# A minibinder for the Obg domain of GTPase Obg

The target is the Obg domain of GTPase Obg from Acinetobacter baumannii.

Target sequence: MRFVDEAVITVEAGDGGNGVASFRREKFVPFGGPDGGDGGRGGSIYIQADDDTSTLVDYRYTRKFRAERGKNGAGANCTGRGGEDVVLKVPVGTTIVDTDSGDIIGDLVEDGQRVMVASGGEGGLGNTHFKSSTNRAPRKCTTGTKGEFREIRLELKVL

Starting minibinder: QDEEELENLEDDLADAQDAVFAMIDEEMEAAENGEGDDDVLEAYYAMYYYLESQMDDVIARLRRLRQ

Co-folded model of the target and the binder:
């Protein structure tokens, strides 16, 4: 019996959450000091070798994998929660190749060995981050960055 | 199938939040120049946080589907 020798999948790490511009609100005070929190980091995608996995066949059926986005920041200095990571299991002996560049991302030769294949986006900065002596009520904030998106090839050596 | 529909909704909510975020940024810039409208800005923030609450629900539903 022969195992599937390769599969092509897409992996999409989560985007980082946005920072927010927020101000403490009080009657008769147009803008209080900044209190906007940062966005959370997006979830990353890893591939991990697993002795109990013997084929790549599941990856012919399910070919798209997506990690959770980070949560946006909120007022009252609330930083957004990070997105959950995804771990994909493959057989020991699996090589991971980026299909666009041809680069080898990883070569998983031992049980439990893992590699990040898509990095989650960074959270954006809330306006509290931009407070300064010359700008005590900044309205600037930044968006989160996009998570990595990759098409990868999983290659299992066939006897 | 339900997972794909929720992922599409997640994307739509993110796009909507980005659009509202851009409107907030423009209104805050106008306010800095003495031309803003606080009621409009407050409405945009209400919309932004409403979309965030919808996003929280989508993520919770995705988590339940995935385990």
């Amino acid at each position: 019996m022969r195992f599937v020798d390769e599969a092509v999948i897409t992996v999409e790490a989560g985007d980082g959450g946005n920072g927010v511009a927020s101000f403490r609100r009080e009657k008769f005070v147009p803008f209080g000091g900044p209190d906007g929190g940062d966005g959370g980091r997006g979830g990353s995608i890893y591939i991990q070798a697993d002795d109990d996995t013997s084929t790549l066949v599941d990856y012919r059926y399910t070919r798209k994998f997506r990690a959770e986005r980070g949560k946006n920041g909120a007022g009252a200095n609330c930083t957004g929660r990070g997105g959950e990571d995804v771990v994909l299991k493959v057989p020991v002996g699996t090589t991971i190749v980026d299909t666009d560049s041809g680069d080898i991302i990883g070569d998983l030769v031992e049980d439990g060995q893992r590699v990040m294949v898509a990095s989650g986006g960074e959270g954006g900065l809330g306006n509290t981050h931009f407070k300064s002596s010359t700008n005590r009520a900044p309205r600037k904030c930044t968006t989160g960055t996009k998570g990595e998106f990759r098409e990868i090839r999983l290659e299992l050596k066939v006897l | 199938q339900d997972e794909e529909e929720l992922e599409n909704l997640e994307d739509d909510l993110a796009d909507a939040q980005d659009a509202v975020f851009a409107m907030i940024d423009e209104e805050m810039e106008a306010a800095e120049n003495g031309e803003g409208d606080d009621d409009v800005l407050e409405a945009y923030y209400a919309m932004y946080y409403y979309l965030e609450s919808q996003m929280d629900d989508v993520i919770a539903r995705l988590r339940r589907l995935r385990q």

Every structure and outcome here is a computed prediction, and none has been tested in the lab.

## The target's Arg66 and Asn72

The first candidate is E7P. Glu7, in the binder's first helix, packs on the target's Arg66 and makes a backbone hydrogen bond with it. Honestly, the prediction looks like a step backward. No reliable bound pose emerges, perhaps because proline distorts the helix and offers little packing surface.

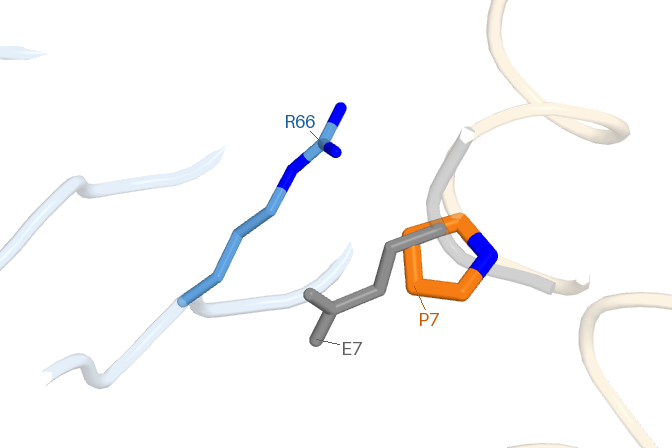
E7P beside the target's Arg66, with the old side chain in gray, the new one in orange and target residues in blue. Only one of the repeated predictions is pictured each time, with dashes for its possible hydrogen bonds; only those that persist from model to model count as bonds in the text.

Q17I replaces a glutamine that hydrogen-bonds to the target's Asn72. In terms of predicted binding, it falls behind the current lead, still the starting design. Its placement on the target is uncertain. Isoleucine's side chain cannot hydrogen-bond, which probably matters beside this polar loop.

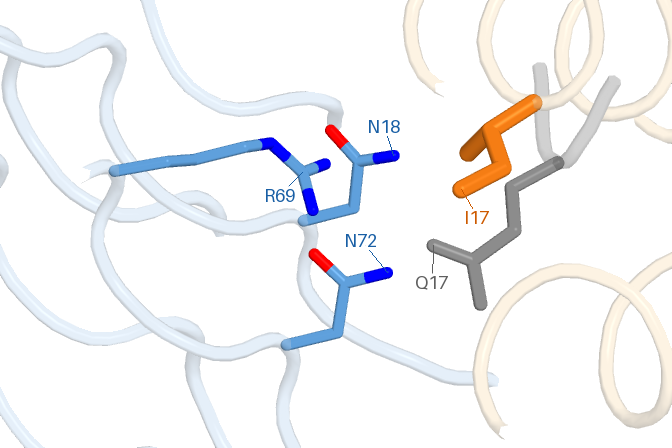
Q17I with the target's Asn18, Arg69 and Asn72.

## Around the target's Glu68, Arg139 and Arg69

I59F enlarges a second-helix residue that packs on the target's Glu68. For this variant, computed binding comes out level with the current lead. Phenylalanine keeps that packing, while the binder's Tyr45 loses a hydrogen bond and its Arg63 loses some packing. Extra hydrophobic bulk seems to buy nothing here.

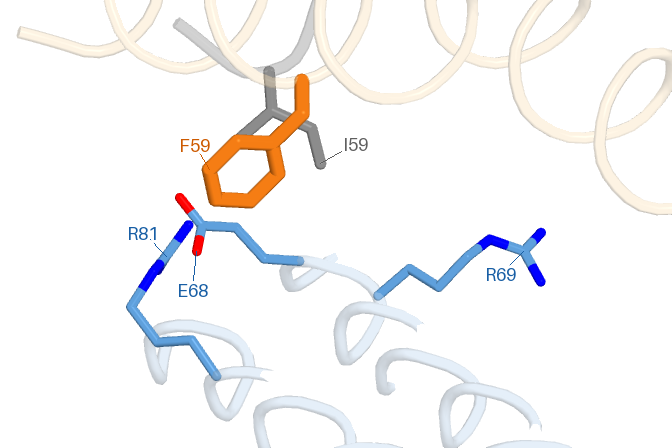
I59F with the target's Glu68, Arg69 and Arg81.

D25E lengthens an aspartate that only grazes the target's Arg139. This one looks like a wash in the model. Glu25 finds no lasting partner, and new packing by the binder's Tyr48 and Glu52 brings no net gain.

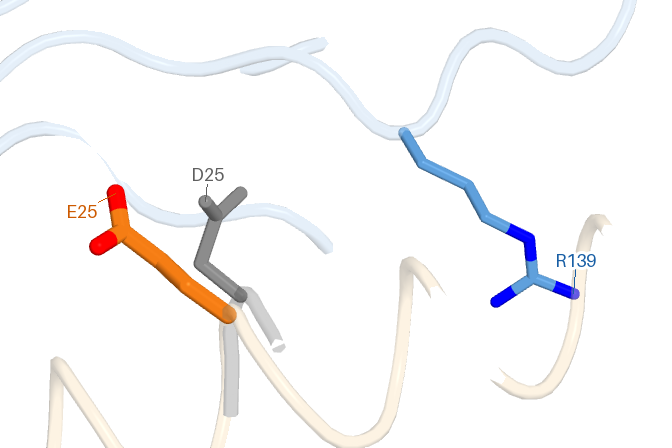
D25E beside the target's Arg139.

Next is M55F, where the binder's methionine rests against the target's Arg69. Binding is predicted to be weaker than the current lead's, and the complex has no dependable pose. A rigid ring may fit poorly where flexible methionine can adapt.

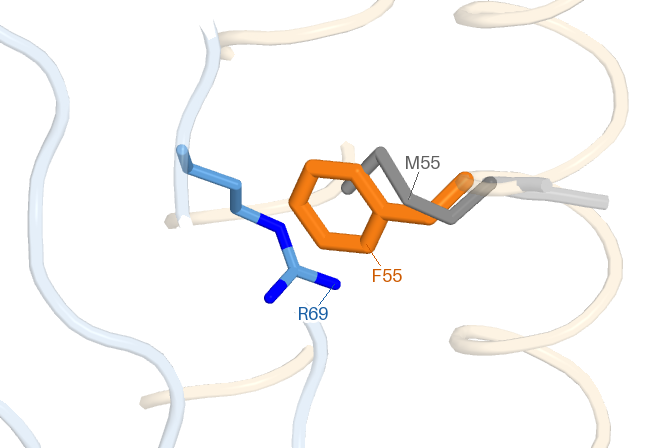
M55F beside the target's Arg69.

## The target's Arg66, Arg69 and the adjoining loop

E7Q removes the charge from the glutamate that packs and hydrogen-bonds at the target's Arg66. The computed result is parity with the current lead. Gln7 keeps the packing without the hydrogen bond, suggesting that neither that bond nor the charge is essential.

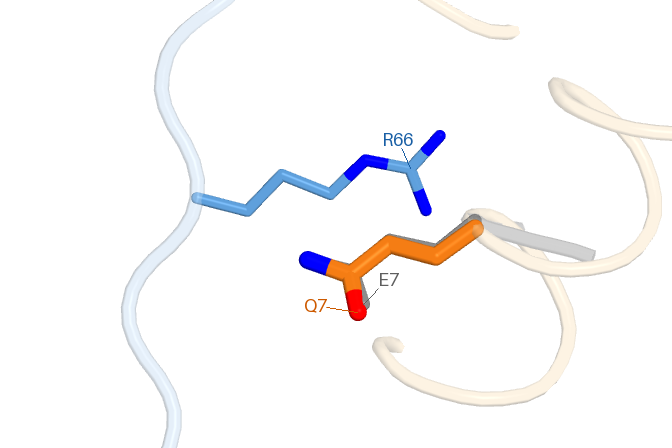
E7Q beside the target's Arg66.

E10R reverses the charge of a glutamate in only glancing contact with the target's Arg66 and Arg69. The prediction looks like a setback, with no convincing pose. Repulsion between the new arginine and the target's arginines is a plausible cause.

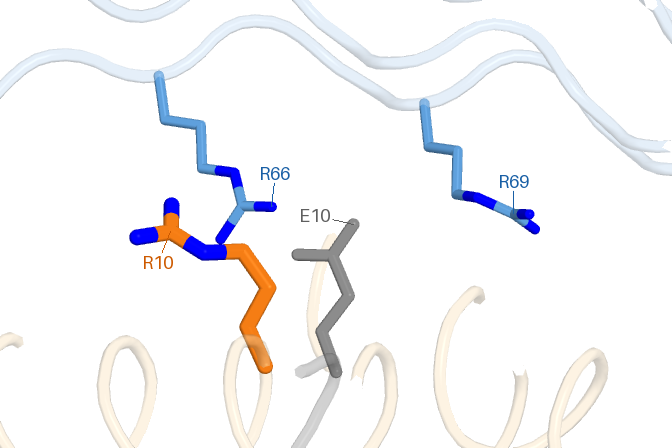
E10R with the target's Arg66 and Arg69.

E10Q swaps that same lightly touching glutamate for a neutral residue of similar shape. In predicted binding, this is also a step down, and again the pose is uncertain. Repulsion alone cannot explain both results, so the negative charge itself probably helps, even without close contact.

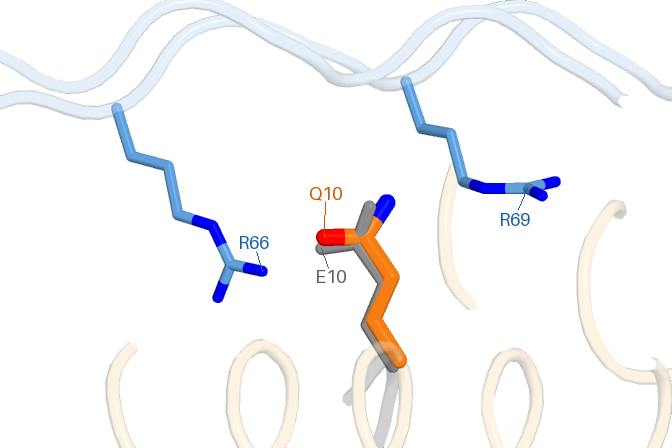
E10Q with the target's Arg66 and Arg69.

E52L changes a second-helix glutamate that packs on and hydrogen-bonds to the target's Asn72. Modelled binding shows a loss relative to the current lead, and the binder cannot be placed with confidence. Leucine likely suits this polar, positively charged loop poorly.

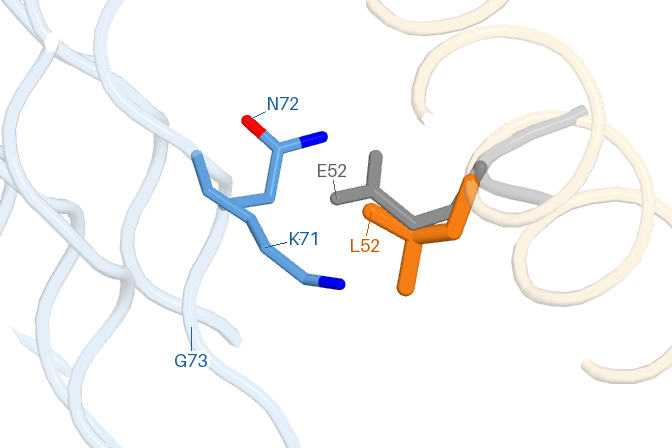
E52L, laid onto the earlier design's pose, with the target's Lys71, Asn72 and Gly73.

E7W puts a large aromatic ring in place of the glutamate that packs and hydrogen-bonds at the target's Arg66. Honestly, the prediction looks like an improvement, and this candidate becomes the current lead. Trp7 packs on that arginine without the hydrogen bond. Its broad face probably covers the arginine better than glutamate, glutamine or proline can.

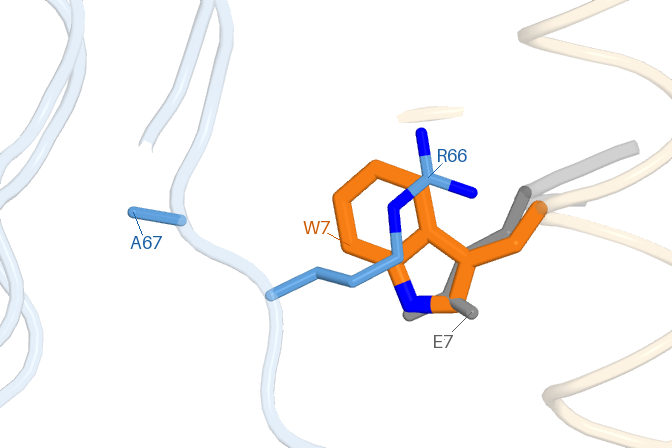
E7W with the target's Arg66 and Ala67.

## The target's loops at Arg139, Asn72 and Ala21

E32D shortens a glutamate that, in the current lead, packs on the target's Arg139. For predicted binding it is neither a gain nor a loss. Asp32 forms a salt bridge with that arginine, so either acid seems to serve.

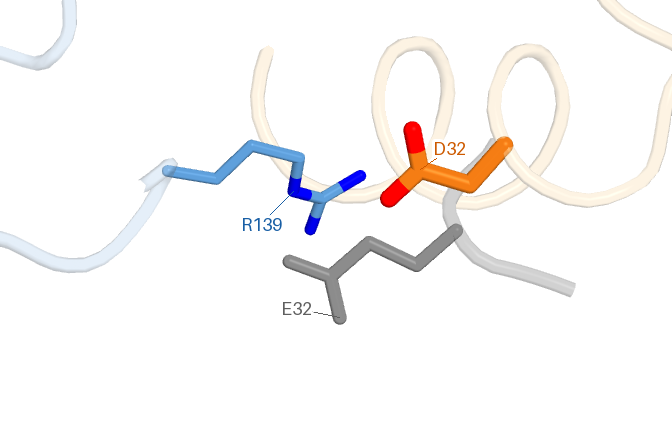
E32D beside the target's Arg139.

Y48T removes a tyrosine that hydrogen-bonds to the target's Asn72. Computed binding is on par with the current lead. Threonine makes no consistent contact, and the binder's Phe21 shifts its packing from the target's Cys141 to Asn72. That shift may compensate, or the tyrosine's bond may simply matter little.

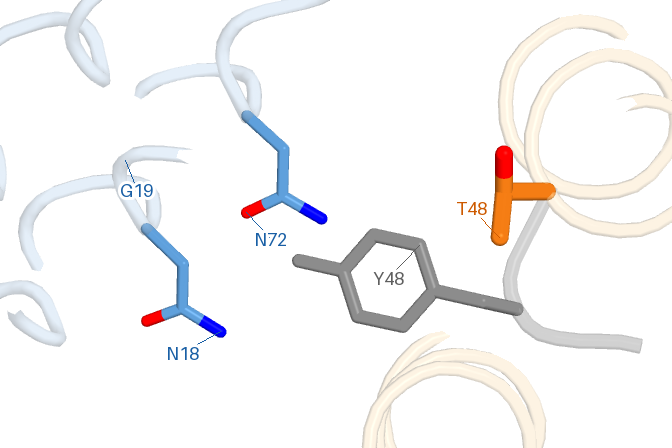
Y48T with the target's Asn18, Gly19 and Asn72.

E52D shortens the glutamate that now forms salt bridges with the target's Arg69 and Lys71. The model makes this look like a step forward, and it joins Trp7 in the current lead. Asp52 keeps only the bridge to Lys71. The binder's Ala14 gains packing on the target's Arg69, Phe21 gains packing on the target's Ala21, and Tyr48 moves its hydrogen bond to the backbone of the target's Gly73. A shorter acid may let the helices settle closer while keeping the charge that leucine lacks.

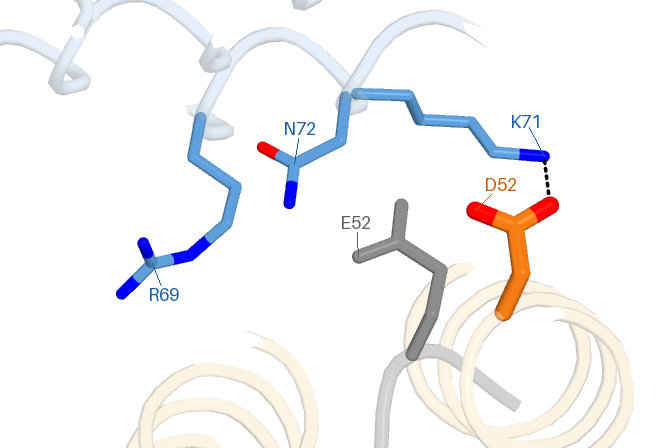
E52D with the target's Arg69, Lys71 and Asn72.

F21Y adds a hydroxyl to the ring that packs on the target's Val20, Ala21 and Cys141. Predicted binding is neither ahead of nor behind the current lead. Tyr21 trades packing on Ala21 for a hydrogen bond to its backbone, apparently an even exchange.

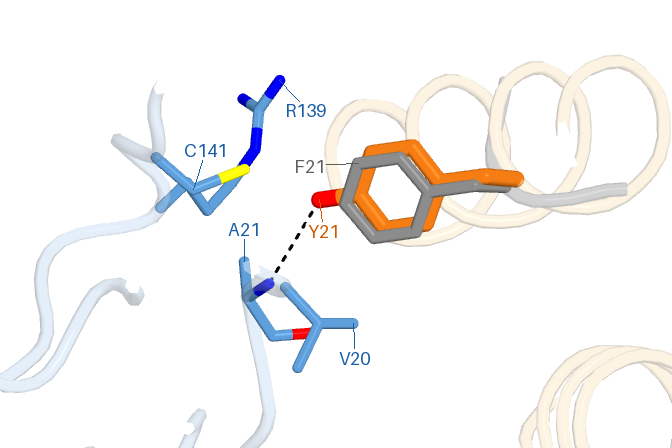
F21Y with the target's Val20, Ala21, Arg139 and Cys141.

## Around the target's Glu68, Arg69 and Phe31

I59Q puts a polar side chain where isoleucine packs on the target's Glu68. The computed result is a gain, and the change is carried into the current lead. Gln59 keeps the packing and adds hydrogen bonds to the target's Arg81 and the backbone of its Arg69. The binder's Glu10 also bonds to that backbone and forms a salt bridge with the target's Arg66, while Trp7 reaches the target's Ala67. Tyr48 loses its backbone bond. The amide probably satisfies polar groups that isoleucine and phenylalanine cannot.

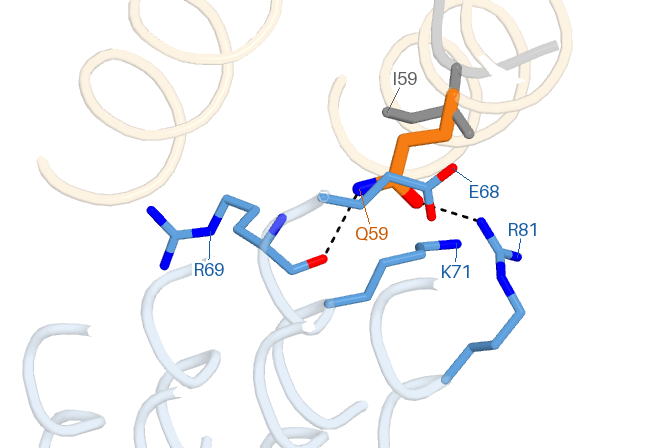
I59Q with the target's Glu68, Arg69, Lys71 and Arg81.

A14Y greatly enlarges a first-helix alanine that packs on the target's Arg69. Honestly, this looks like a big step backward in the model. Tyr14 keeps the packing and hydrogen-bonds to the backbone of the target's Gly16, but the binder's Trp7 leaves the target's Ala67 and Glu68 for Lys64 and Phe65. The ring likely pushes the helix out of position, at a cost the new contacts cannot repay.

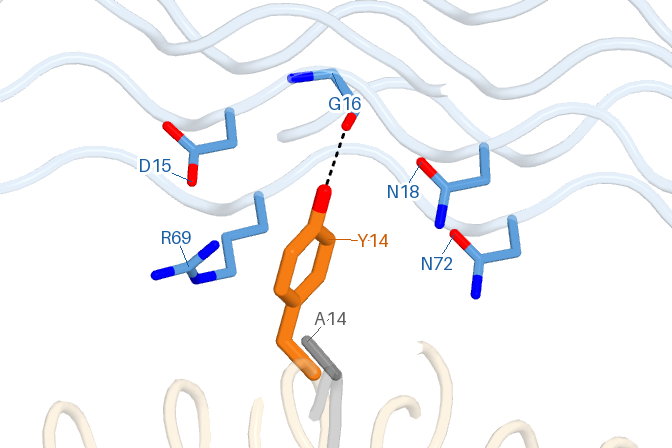
A14Y with the target's Asp15, Gly16, Asn18, Arg69 and Asn72.

A31L enlarges a binder alanine with no regular target contact. In terms of predicted binding, it ties with the current lead. Leu31 reaches the target's Phe31, but this hydrophobic contact seems to add little.

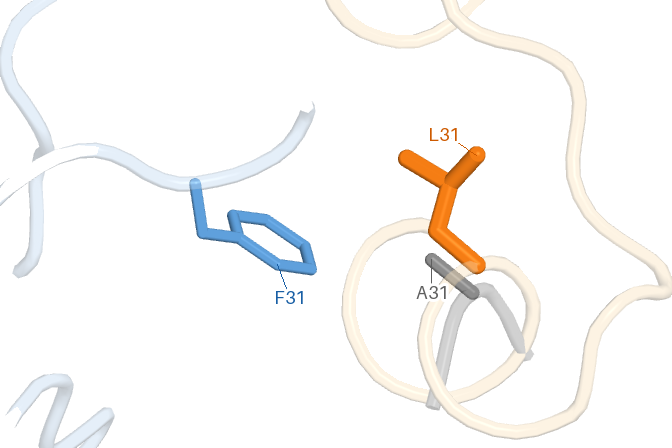
A31L beside the target's Phe31.

Q59L replaces the glutamine that packs on the target's Glu68 and hydrogen-bonds to its Arg69 backbone and Arg81. Modelled binding shows a large loss against the current lead. Leucine keeps only the packing. The binder's Glu10 lets go of the target's Arg69, and Trp7 of the target's Ala67. The amide's hydrogen bonds appear to steady the other helix as well.

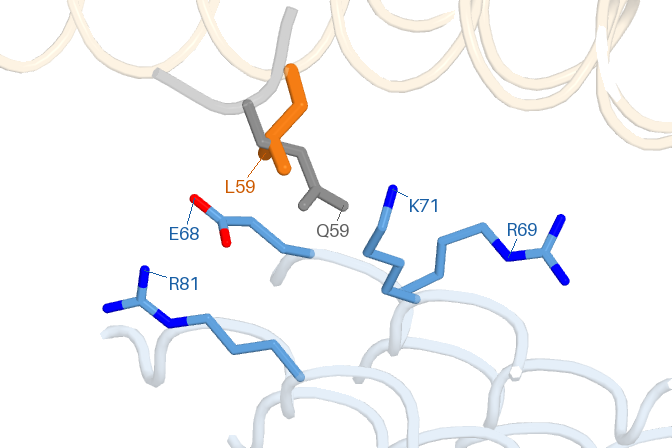
Q59L with the target's Glu68, Arg69, Lys71 and Arg81.

Q59R gives that same packing, hydrogen-bonding glutamine a longer, positive replacement. This too looks much worse in the prediction. Arg59 merely brushes the target from Glu68 to Lys71, and the binder's Glu10 loses its hold on the target's Arg66 and Arg69. Arginine is probably too long, and unwelcome so near the target's Lys71 and Arg81.

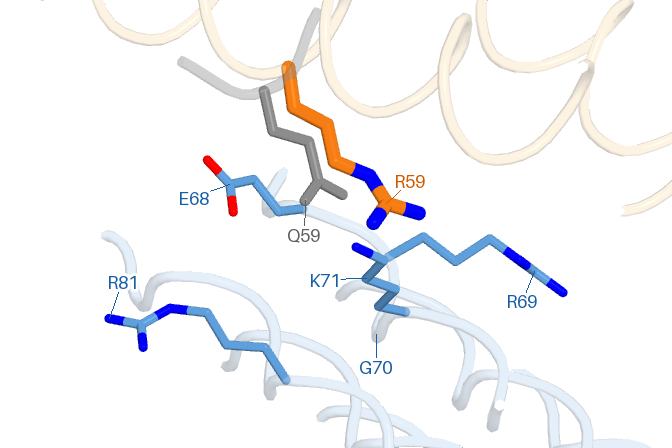
Q59R with the target's Glu68, Arg69, Gly70, Lys71 and Arg81.

## The whole interface

The best design combines E7W, E52D and I59Q. It is predicted to bind far better than the starting design, with a confidently modelled interface.

Final sequence: QDEEELWNLEDDLADAQDAVFAMIDEEMEAAENGEGDDDVLEAYYAMYYYLDSQMDDVQARLRRLRQ

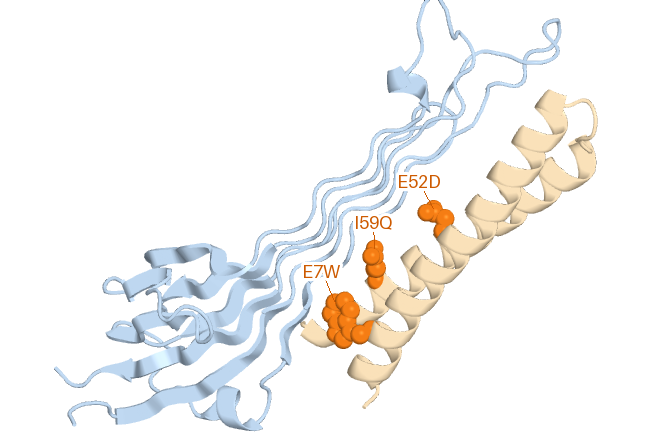
The final complex, with the target in pale blue, the binder in pale orange and side chains that differ from the start as orange spheres.

The predictions favor a binder that meets the target's stretch from Arg66 to Asn72 with both helices. On the first, that means a broad aromatic at position 7, an acid at 10, a small residue at 14 and a hydrogen-bonding side chain at 17. On the second, it means a short acid at 52, flexible methionine at 55 and a neutral amide at 59, placed to reach the target's Arg69 backbone and Arg81.

The binder's other contacts include Asp11 and Asp56, which pair with positive target residues, and Met28, which packs on the target's Phe23 and Arg139, though these go untested. Position 21 accepts phenylalanine or tyrosine, 25 and 32 accept either acid, and 31 and 48 tolerate the changes tried.

The predictions argue against proline at 7, losing the negative charge at 10, large rings at 14 or 55, hydrophobic replacements at 17, 52 or 59, and a positive charge at 59.